The binder, an antibody Fv, covered a mostly helical surface of a Streptomyces DUF2267 domain-containing protein, along with a few loop residues. All structures and outcomes described here were computed, and they remain plausible predictions that no experiment has checked.

Target sequence: MTYGTFLSEVRDRGNYPDRGEAVRVSEAVMTLLGARLQPASARHLASQLPERMAGTVTHDGRGATTWSEGEFVERVRQATGAENTGVARRHAEAVCQTICDQVSGGERNKLLSQLPSGYAPLFGHPELH

Starting Fv: VH: QVQLQESGPGLVKPSETLSLTCTVSGFSDDDDTFHWVRQAPGKGLEWLGVIDDDGEKSYNTPFTSRLTISVDTSKNQFSLKLSSVTAADTAVYYCARDYFGYLDHWGQGTLVTVSS VL: EIVLTQSPDFQSVTPKEKVTITCRASQSSISSLHWYQQKPDQSPKLLIKHAFLLQSGIPSRFSGSGSGTDFTLTINSLEAEDAATYYCQQTSNTRATFGQGTKLEIK

Predicted starting complex, target first:
């Protein structure tokens, strides 16, 4: 999968008027998602993403967090400048669902199993755990 | 890794054109965007303008009549020209890479003095 | 046009103390706010992106917070090497805006 294909899908899901907004939203959401994962998990996810975005997701462990889904969405609101949490949730969904379409089924299952079950709807899946 | 280096003359006479080049190495070709920022001695950072590798650009409003920014992708270079300079244009000039709205890599800067 | 206003312009500080610098945006339509450190005779260096995320390699004594129009950079337990000028920055419609800077000096 290419960087351009990834952004095109994010743009379509988020109905963004231009590529620049899709780029900024993608970076913000992926940076925050990476910070929510343990460093090893973030590196595994990064290995299945476009090379340009791999650095967005990885971190050195000092930034790892324990955000609930609600806290995560609030951080997306802050990082994207979204006017409210509803808009921020749409940003998170556009990016997270694109990630699910691009990574292997094994990586998707590993990712969802490492996050609180409240995150699953952001990825387009029913809350199971 | 990613490196930016400014080059050009350190001294420019009043009313002439200041001309600088930023040489870029270690970047990905995809969607690279670069800024020019200057800093007068003892003063803060002043944004001048931005250009992407497709040549799309935007200038800070006070400079729109005097500033030209251009890119040569075959040489991994982008350039700044500022016409009709005065002593007020004396500054350190930086180029910097825009990565999703923040400037994650900066050149070392080059001092340009406008003096007769 | 978006204006970023920092406070204070200057602060004389003591090592190991907590330091707080603020940045206020003239509008809430900014996409995100970032913080830079500039030591004397050096280029600016990115410290914090997206208001609160530390850039790789930046010490954990630096932290950021805020949203909308009011943002804060905090240095917990100041080190002598932190004597520098600090800038906030935002990008809107590809245009970058910097605050006027906050200079920290060691007492």
């Amino acid at each position: 999968m290419t960087y351009g294909t990834f952004l095109s899908e994010v743009r379509d899901r988020g109905n963004y008027p231009d590529r620049g907004e899709a780029v900024r939203v993608s970076e913000a959401v992926m940076t925050l998602l990476g910070a929510r994962l343990q460093p090893a998990s973030a590196r595994h996810l990064a290995s299945q993403l476009p090379e340009r975005m791999a650095g967005t997701v990885t971190h050195d462990g000092r930034g790892a967090t324990t955000w609930s889904e609600g806290e995560f969405v609030e951080r997306v609101r802050q990082a994207t400048g979204a006017e409210n949490t509803g808009v921020a949730r749409r940003h998170a969904e556009a990016v997270c669902q694109t990630i699910c379409d691009q990574v292997s089924g094994g990586e998707r299952n590993k990712l969802l199993s490492q996050l609180p079950s409240g995150y699953a709807p952001l990825f387009g899946h029913p809350e199971l755990h | 890794q990613v490196q930016l280096q400014e080059s050009g003359p350190g001294l420019v006479k009043p009313s002439e054109t200041l001309s600088l080049t930023c040489t870029v190495s270690g970047f990905s070709d995809d969607d690279d965007t670069f800024h020019w920022v200057r800093q007068a001695p003892g003063k803060g950072l002043e944004w001048l303008g931005v250009i992407d590798d497709d040549g799309e650009k935007s200038y800070n409003t006070p400079f729109t009549s005097r500033l030209t920014i251009s890119v040569d992708t075959s040489k991994n270079q982008f350039s700044l020209k500022l016409s009709s300079v005065t002593a007020a244009d004396t500054a350190v000039y930086y180029c910097a890479r825009d990565y999703f709205g923040y400037l994650d890599h900066w050149g070392q800067g080059t001092l340009v003095t406008v003096s007769s | 046009e978006i204006v970023l206003t920092q406070s204070p312009d200057f602060q004389s500080v003591t090592p190991k103390e907590k330091v707080t610098i603020t940045c206020r945006a003239s509008q809430s339509s900014i996409s995100s706010l970032h913080w830079y450190q500039q030591k004397p005779d050096q280029s600016p260096k990115l410290l914090i992106k997206h208001a609160f995320l530390l850039q790789s390699g930046i010490p954990s004594r630096f932290s950021g917070s805020g949203s909308g129009t009011d943002f804060t950079l905090t240095i917990n337990s100041l080190e002598a090497e932190d004597a520098a000028t600090y800038y906030c920055q935002q990008t809107s419609n590809t245009r970058a805006t910097f605050g006027q800077g906050t200079k920290l000096e060691i007492k």

Residues were numbered sequentially along each chain, with no antibody numbering scheme.

Round 1 made heavy-chain Y99L in CDR-H3. The tyrosine's contacts were unknown, because the starting Fv could not be placed reliably on the target. The variant was predicted to bind far more tightly and became the parent sequence, the background for further substitutions. Leucine rested against target R52, suggesting that a smaller aliphatic side chain fitted where an aromatic ring did not.

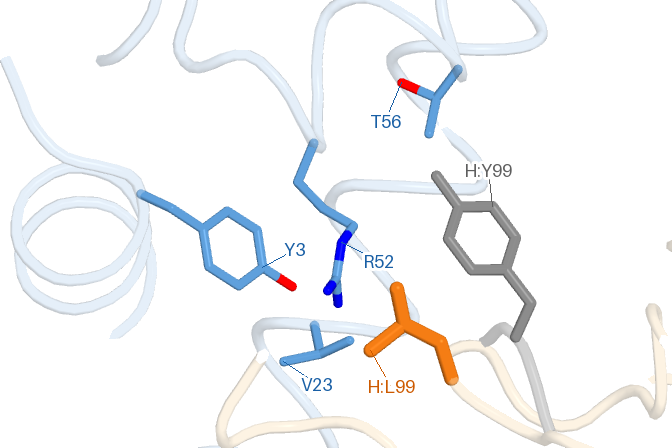
Heavy-chain Y99L near target Y3, V23, R52 and T56, with the old side chain gray, the new one orange and target residues blue. Here and below, any dashes link polar atoms that lie close in one sampled model; a bond that most other predictions lack is treated as absent in the text.

Round 2 introduced light-chain A51V/L53F in CDR-L2. The alanine had no consistent contact, while the leucine lay against target T31 and L32. Tighter binding was predicted, and both substitutions were kept. Valine grazed target Q78, and phenylalanine met T31 and A35. The ring may have covered this helix face better, although neither substitution was tested alone.

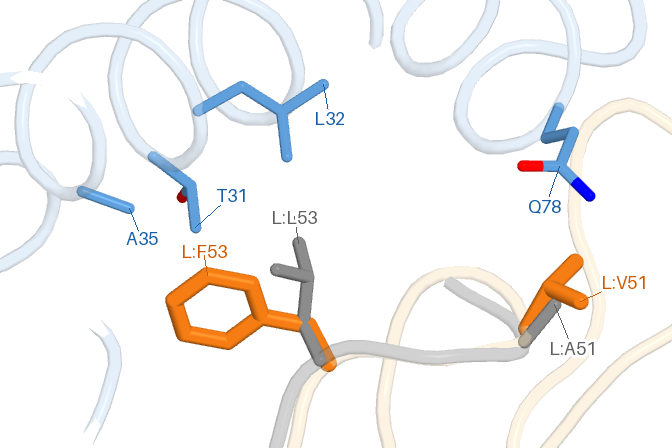
Light-chain A51V/L53F with target T31, L32, A35 and Q78.

In round 3, heavy-chain L99F replaced the leucine lying against target R52. This variant was predicted to bind far more weakly and was dropped. It had no dependable binding mode, echoing the original tyrosine and implicating the ring more than the hydroxyl.

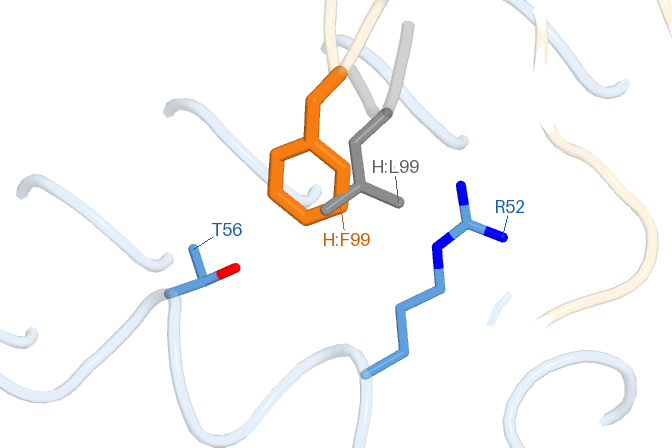
Heavy-chain L99F with target R52 and T56.

Round 4 tested light-chain F52N, at a CDR-L2 phenylalanine nestled against target L32, R75 and Q78. Predicted binding was much weaker, and the parent sequence stood. No new contacts could be assigned, but a small polar amide probably could not replace the ring's broad contact with leucine and the hydrocarbon stems of arginine and glutamine.

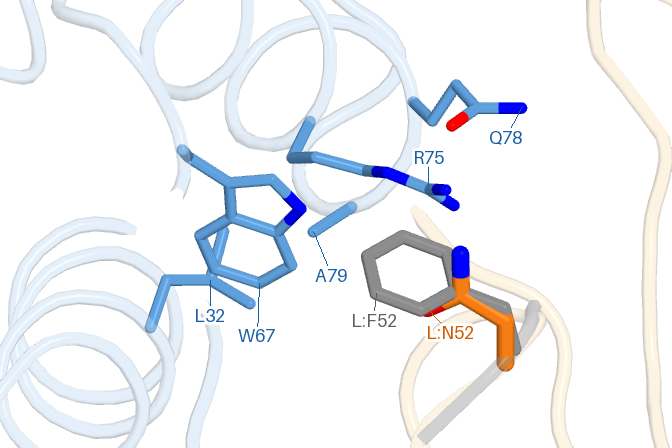
Light-chain F52N, overlaid on the parent pose, with target L32, W67, R75, Q78 and A79.

Round 5 combined heavy-chain D31H with light-chain F52R. The CDR-H1 aspartate had touched target Y3 and formed a salt bridge with R19, while the phenylalanine met target L32, R75 and Q78. The pair was predicted to bind far more weakly and was discarded. Its placement was uncertain. Losing a salt bridge and putting a positive charge near target R75 could each have contributed.

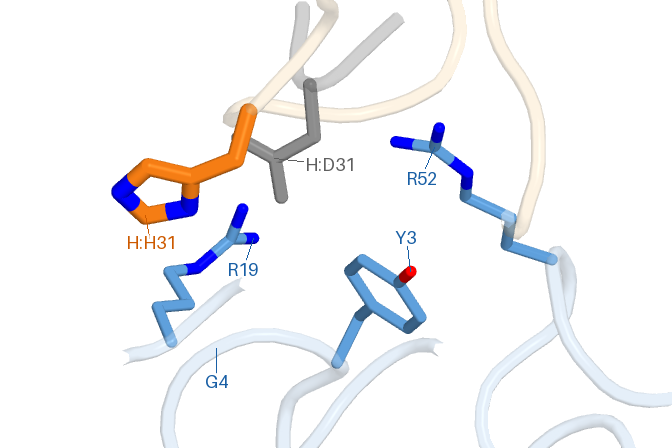
Heavy-chain D31H with target Y3, G4, R19 and R52.

Round 6 paired heavy-chain Y102R with light-chain I30L. The CDR-H3 tyrosine had packed against and hydrogen-bonded to target E27, whereas the CDR-L1 isoleucine only brushed target T80 and G81. Much weaker binding was predicted, so neither was retained, and no credible complex emerged. Arginine could in principle pair with glutamate but may have lacked the tyrosine's fit; the two effects were not separated.

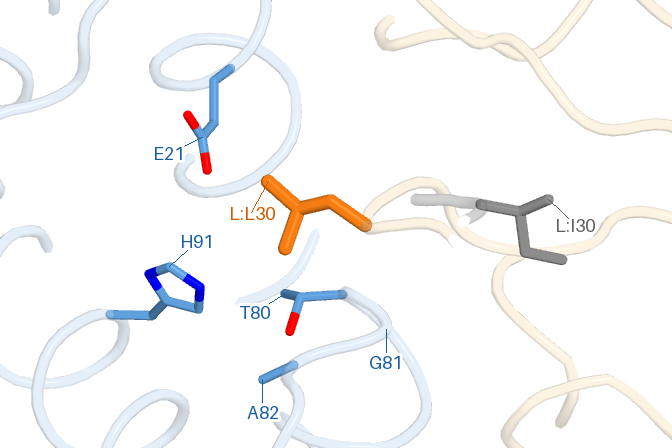
Light-chain I30L, overlaid on the parent pose, with target E21, T80, G81, A82 and H91.

Heavy-chain F100H, in round 7, altered a CDR-H3 ring that contacted target V23, E27, R52 and T56. It was predicted to bind far more weakly than the parent sequence and was set aside. With no reliable pose, the reason could only be inferred: histidine, smaller and more polar, probably filled this site poorly.

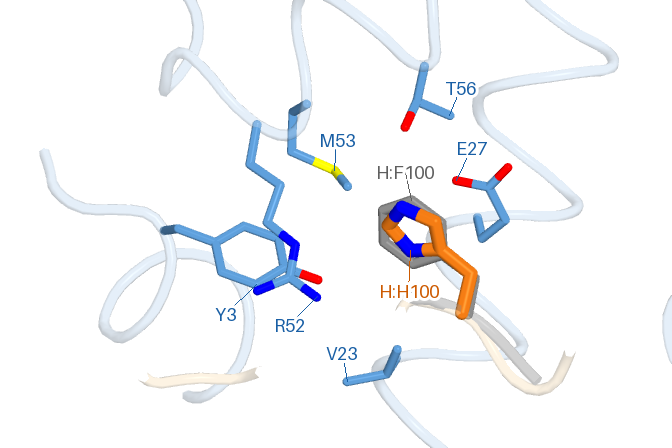
Heavy-chain F100H with target Y3, V23, E27, R52, M53 and T56.

Round 8 made light-chain T91L, at a CDR-L3 threonine without persistent target contact. The variant was predicted to bind more tightly and became the parent sequence. Leucine only just reached target R24, but heavy-chain D31 gained a hydrogen bond to target Y3 and packing against R19. Heavy-chain R97 also came near target R52, a potentially repulsive pairing. The benefit may have been indirect, arising from a small shift in how the Fv sat.

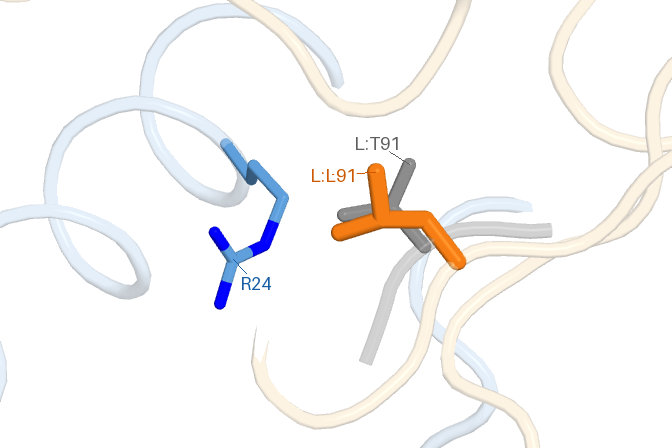
Light-chain T91L with target R24.

In round 9, heavy-chain D32S changed a CDR-H1 aspartate that was salt-bridged to target R52. Predicted binding was essentially unchanged, and the parent sequence was retained. Serine made no lasting contact, but heavy-chain D31 took up a salt bridge to R52, which probably compensated. Heavy-chain R97 was no longer close to that arginine, and heavy-chain L99 lost a contact with target V23.

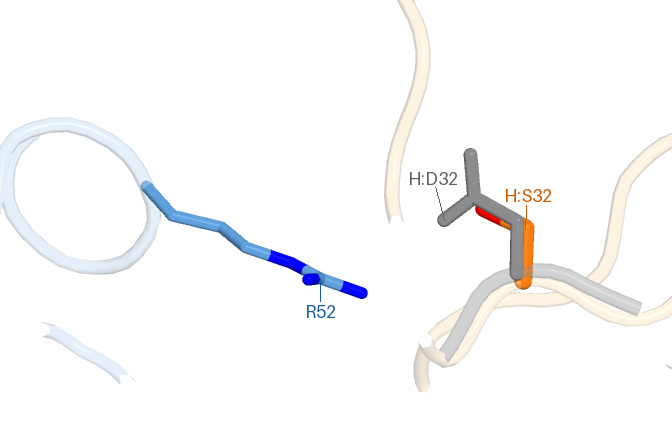
Heavy-chain D32S with target R52.

Round 10 applied heavy-chain L99F to the updated parent sequence, in which the leucine touched both V23 and R52 of the target. The variant was again predicted to bind far more weakly and was dropped. It lacked a well-defined pose, suggesting that the new background had made no room for a ring.

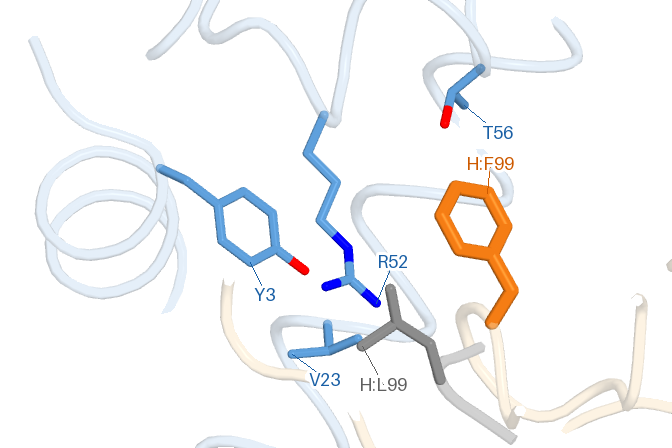
Heavy-chain L99F with target Y3, V23, R52 and T56.

Round 11 joined heavy-chain L99F, at the same leucine beside target V23 and R52, to light-chain T94S, at a CDR-L3 threonine with no regular contact. Binding was predicted to be much weaker, and neither substitution was kept. The complex could not be modelled with confidence. The phenylalanine alone had behaved similarly, so the serine evidently offered no rescue.

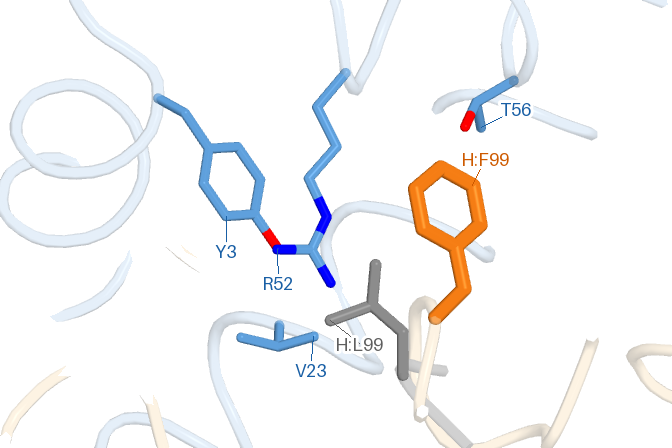
Heavy-chain L99F in the paired variant, with target Y3, V23, R52 and T56.

Round 12 tested light-chain K49R in the framework. The lysine had formed a salt bridge with target E27 and both packed against and hydrogen-bonded to T31. Although the charge was conserved, the variant was predicted to bind far more weakly and was rejected. Arginine preserved both polar interactions but lost the packing. Heavy-chain L99 also parted from target V23, light-chain F52 from target W67, and heavy-chain R97 from target R52. The bulkier guanidinium group may have nudged the whole interface out of position.

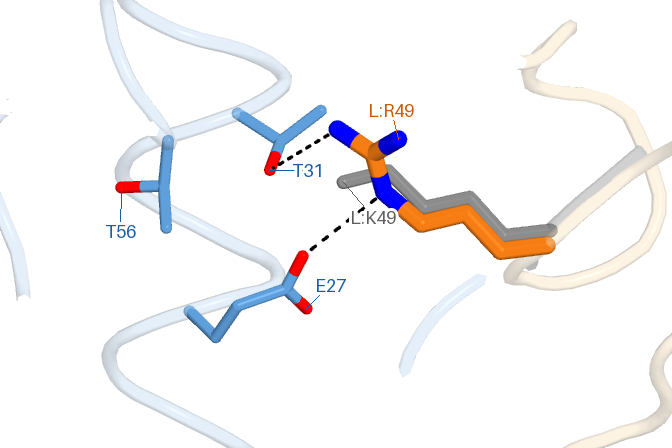
Light-chain K49R with target E27, T31 and T56.

Heavy-chain D29V, in round 13, replaced a CDR-H1 aspartate that lay against target Y3 and R52 and formed a salt bridge with the latter. It was predicted to bind more weakly and was not carried forward. Valine found no stable partner. Heavy-chain D31 lost its hydrogen bond to target Y3 and its packing and salt bridge with R19. It gained a backbone hydrogen bond to target R52, and heavy-chain D53 paired with target R19, but this rearrangement apparently fell short of compensating.

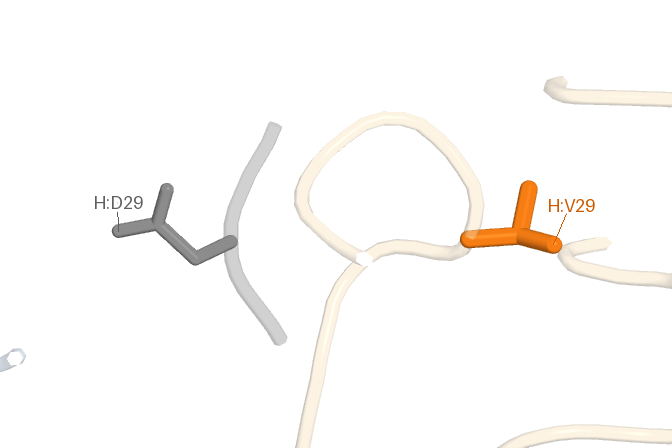
Heavy-chain D29V, with the parent overlaid on the variant's pose and no target residue near enough to draw.

Round 14 made light-chain F52Q, where the ring now contacted target L32, W67, R75 and Q78. Far weaker binding was predicted, leaving the parent sequence in place. The variant could not be positioned reliably. Although longer than asparagine, glutamine presumably offered too little nonpolar surface as well.

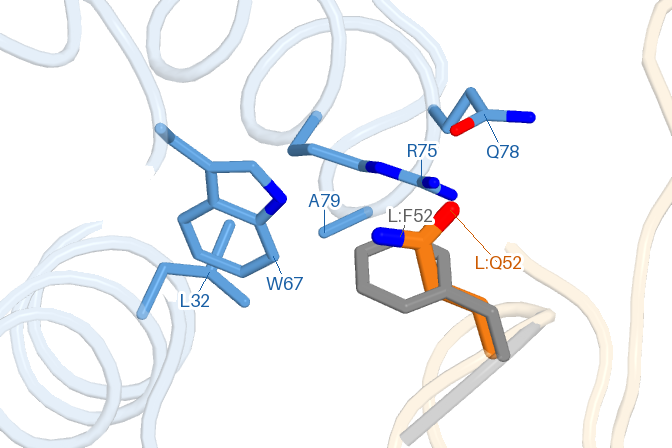
Light-chain F52Q, overlaid on the parent pose, with target L32, W67, R75, Q78 and A79.

Round 15 examined light-chain F52R alone, replacing the same ring on the same target patch. The variant was predicted to bind far more weakly and was discarded. Its contacts were unresolved, but lost aromatic packing, perhaps with repulsion from target R75, was a likely cause. This substitution was enough to explain round 5, leaving the effect of heavy-chain D31H unknown.

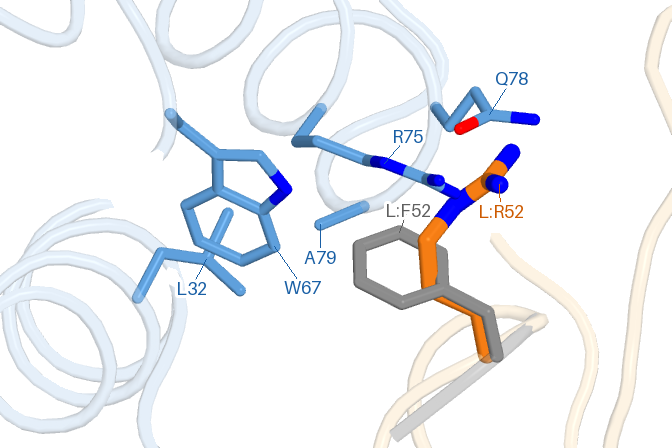
Light-chain F52R, overlaid on the parent pose, with target L32, W67, R75, Q78 and A79.

Round 16 introduced light-chain S31M/F52N. The CDR-L1 serine had shared a backbone-to-backbone hydrogen bond with target G81, and the phenylalanine had covered target L32, W67, R75 and Q78. Predicted binding was much weaker, and the pair was dropped. No trustworthy pose was obtained. Given round 4, the asparagine probably sufficed to cause the loss, so the methionine could not be judged.

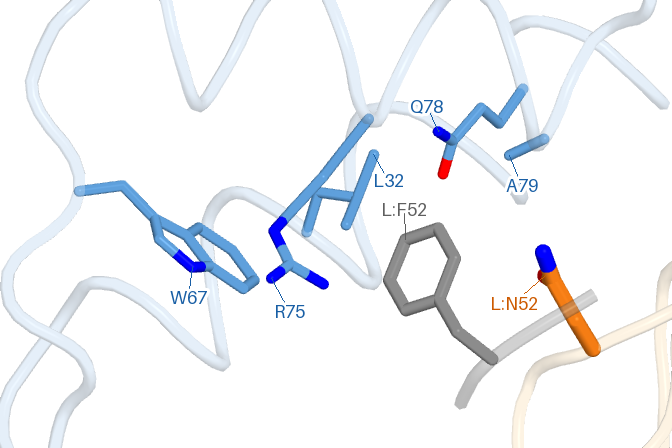
Light-chain F52N in the paired variant, with target L32, W67, R75, Q78 and A79.

The best design of the series carried heavy-chain Y99L and light-chain A51V/L53F/T91L. It was predicted to bind far more tightly than the starting Fv, with a confidently modelled interface.

Final Fv: VH: QVQLQESGPGLVKPSETLSLTCTVSGFSDDDDTFHWVRQAPGKGLEWLGVIDDDGEKSYNTPFTSRLTISVDTSKNQFSLKLSSVTAADTAVYYCARDLFGYLDHWGQGTLVTVSS VL: EIVLTQSPDFQSVTPKEKVTITCRASQSSISSLHWYQQKPDQSPKLLIKHVFFLQSGIPSRFSGSGSGTDFTLTINSLEAEDAATYYCQQLSNTRATFGQGTKLEIK

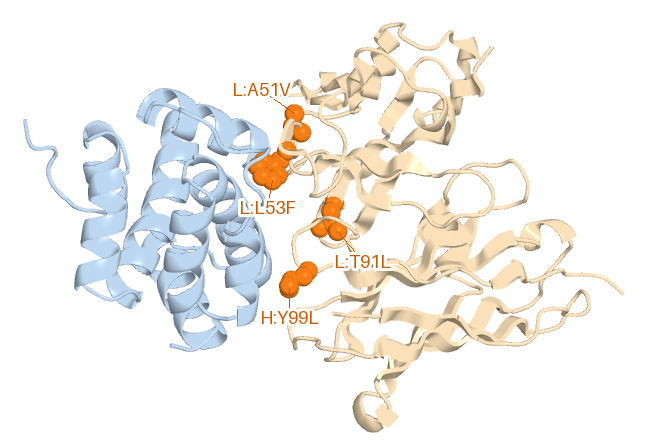
The whole final complex, with the target pale blue, the binder pale orange and side chains that differ from the start as orange spheres.

Overall, the predictions favored well-fitted nonpolar side chains on the target helices: leucine at heavy-chain 99 against target V23 and R52, phenylalanine at heavy-chain 100 against V23, E27 and T56, and phenylalanine at light-chain 52 against L32, W67, R75 and Q78. Light-chain V51 and F53 were favored as a pair, and light-chain L91 helped despite little direct contact. Target R19 and R52 were matched by acidic CDR-H1 residues, among which heavy-chain D29 mattered while D32 could give way to serine. Target E27 was held by light-chain K49 and H50 and heavy-chain Y102, of which only the lysine was tested alone. The predictions argued against an aromatic ring at heavy-chain 99, histidine at heavy-chain 100, valine at heavy-chain 29, polar or charged residues at light-chain 52, and even the conservative exchange of lysine for arginine at light-chain 49.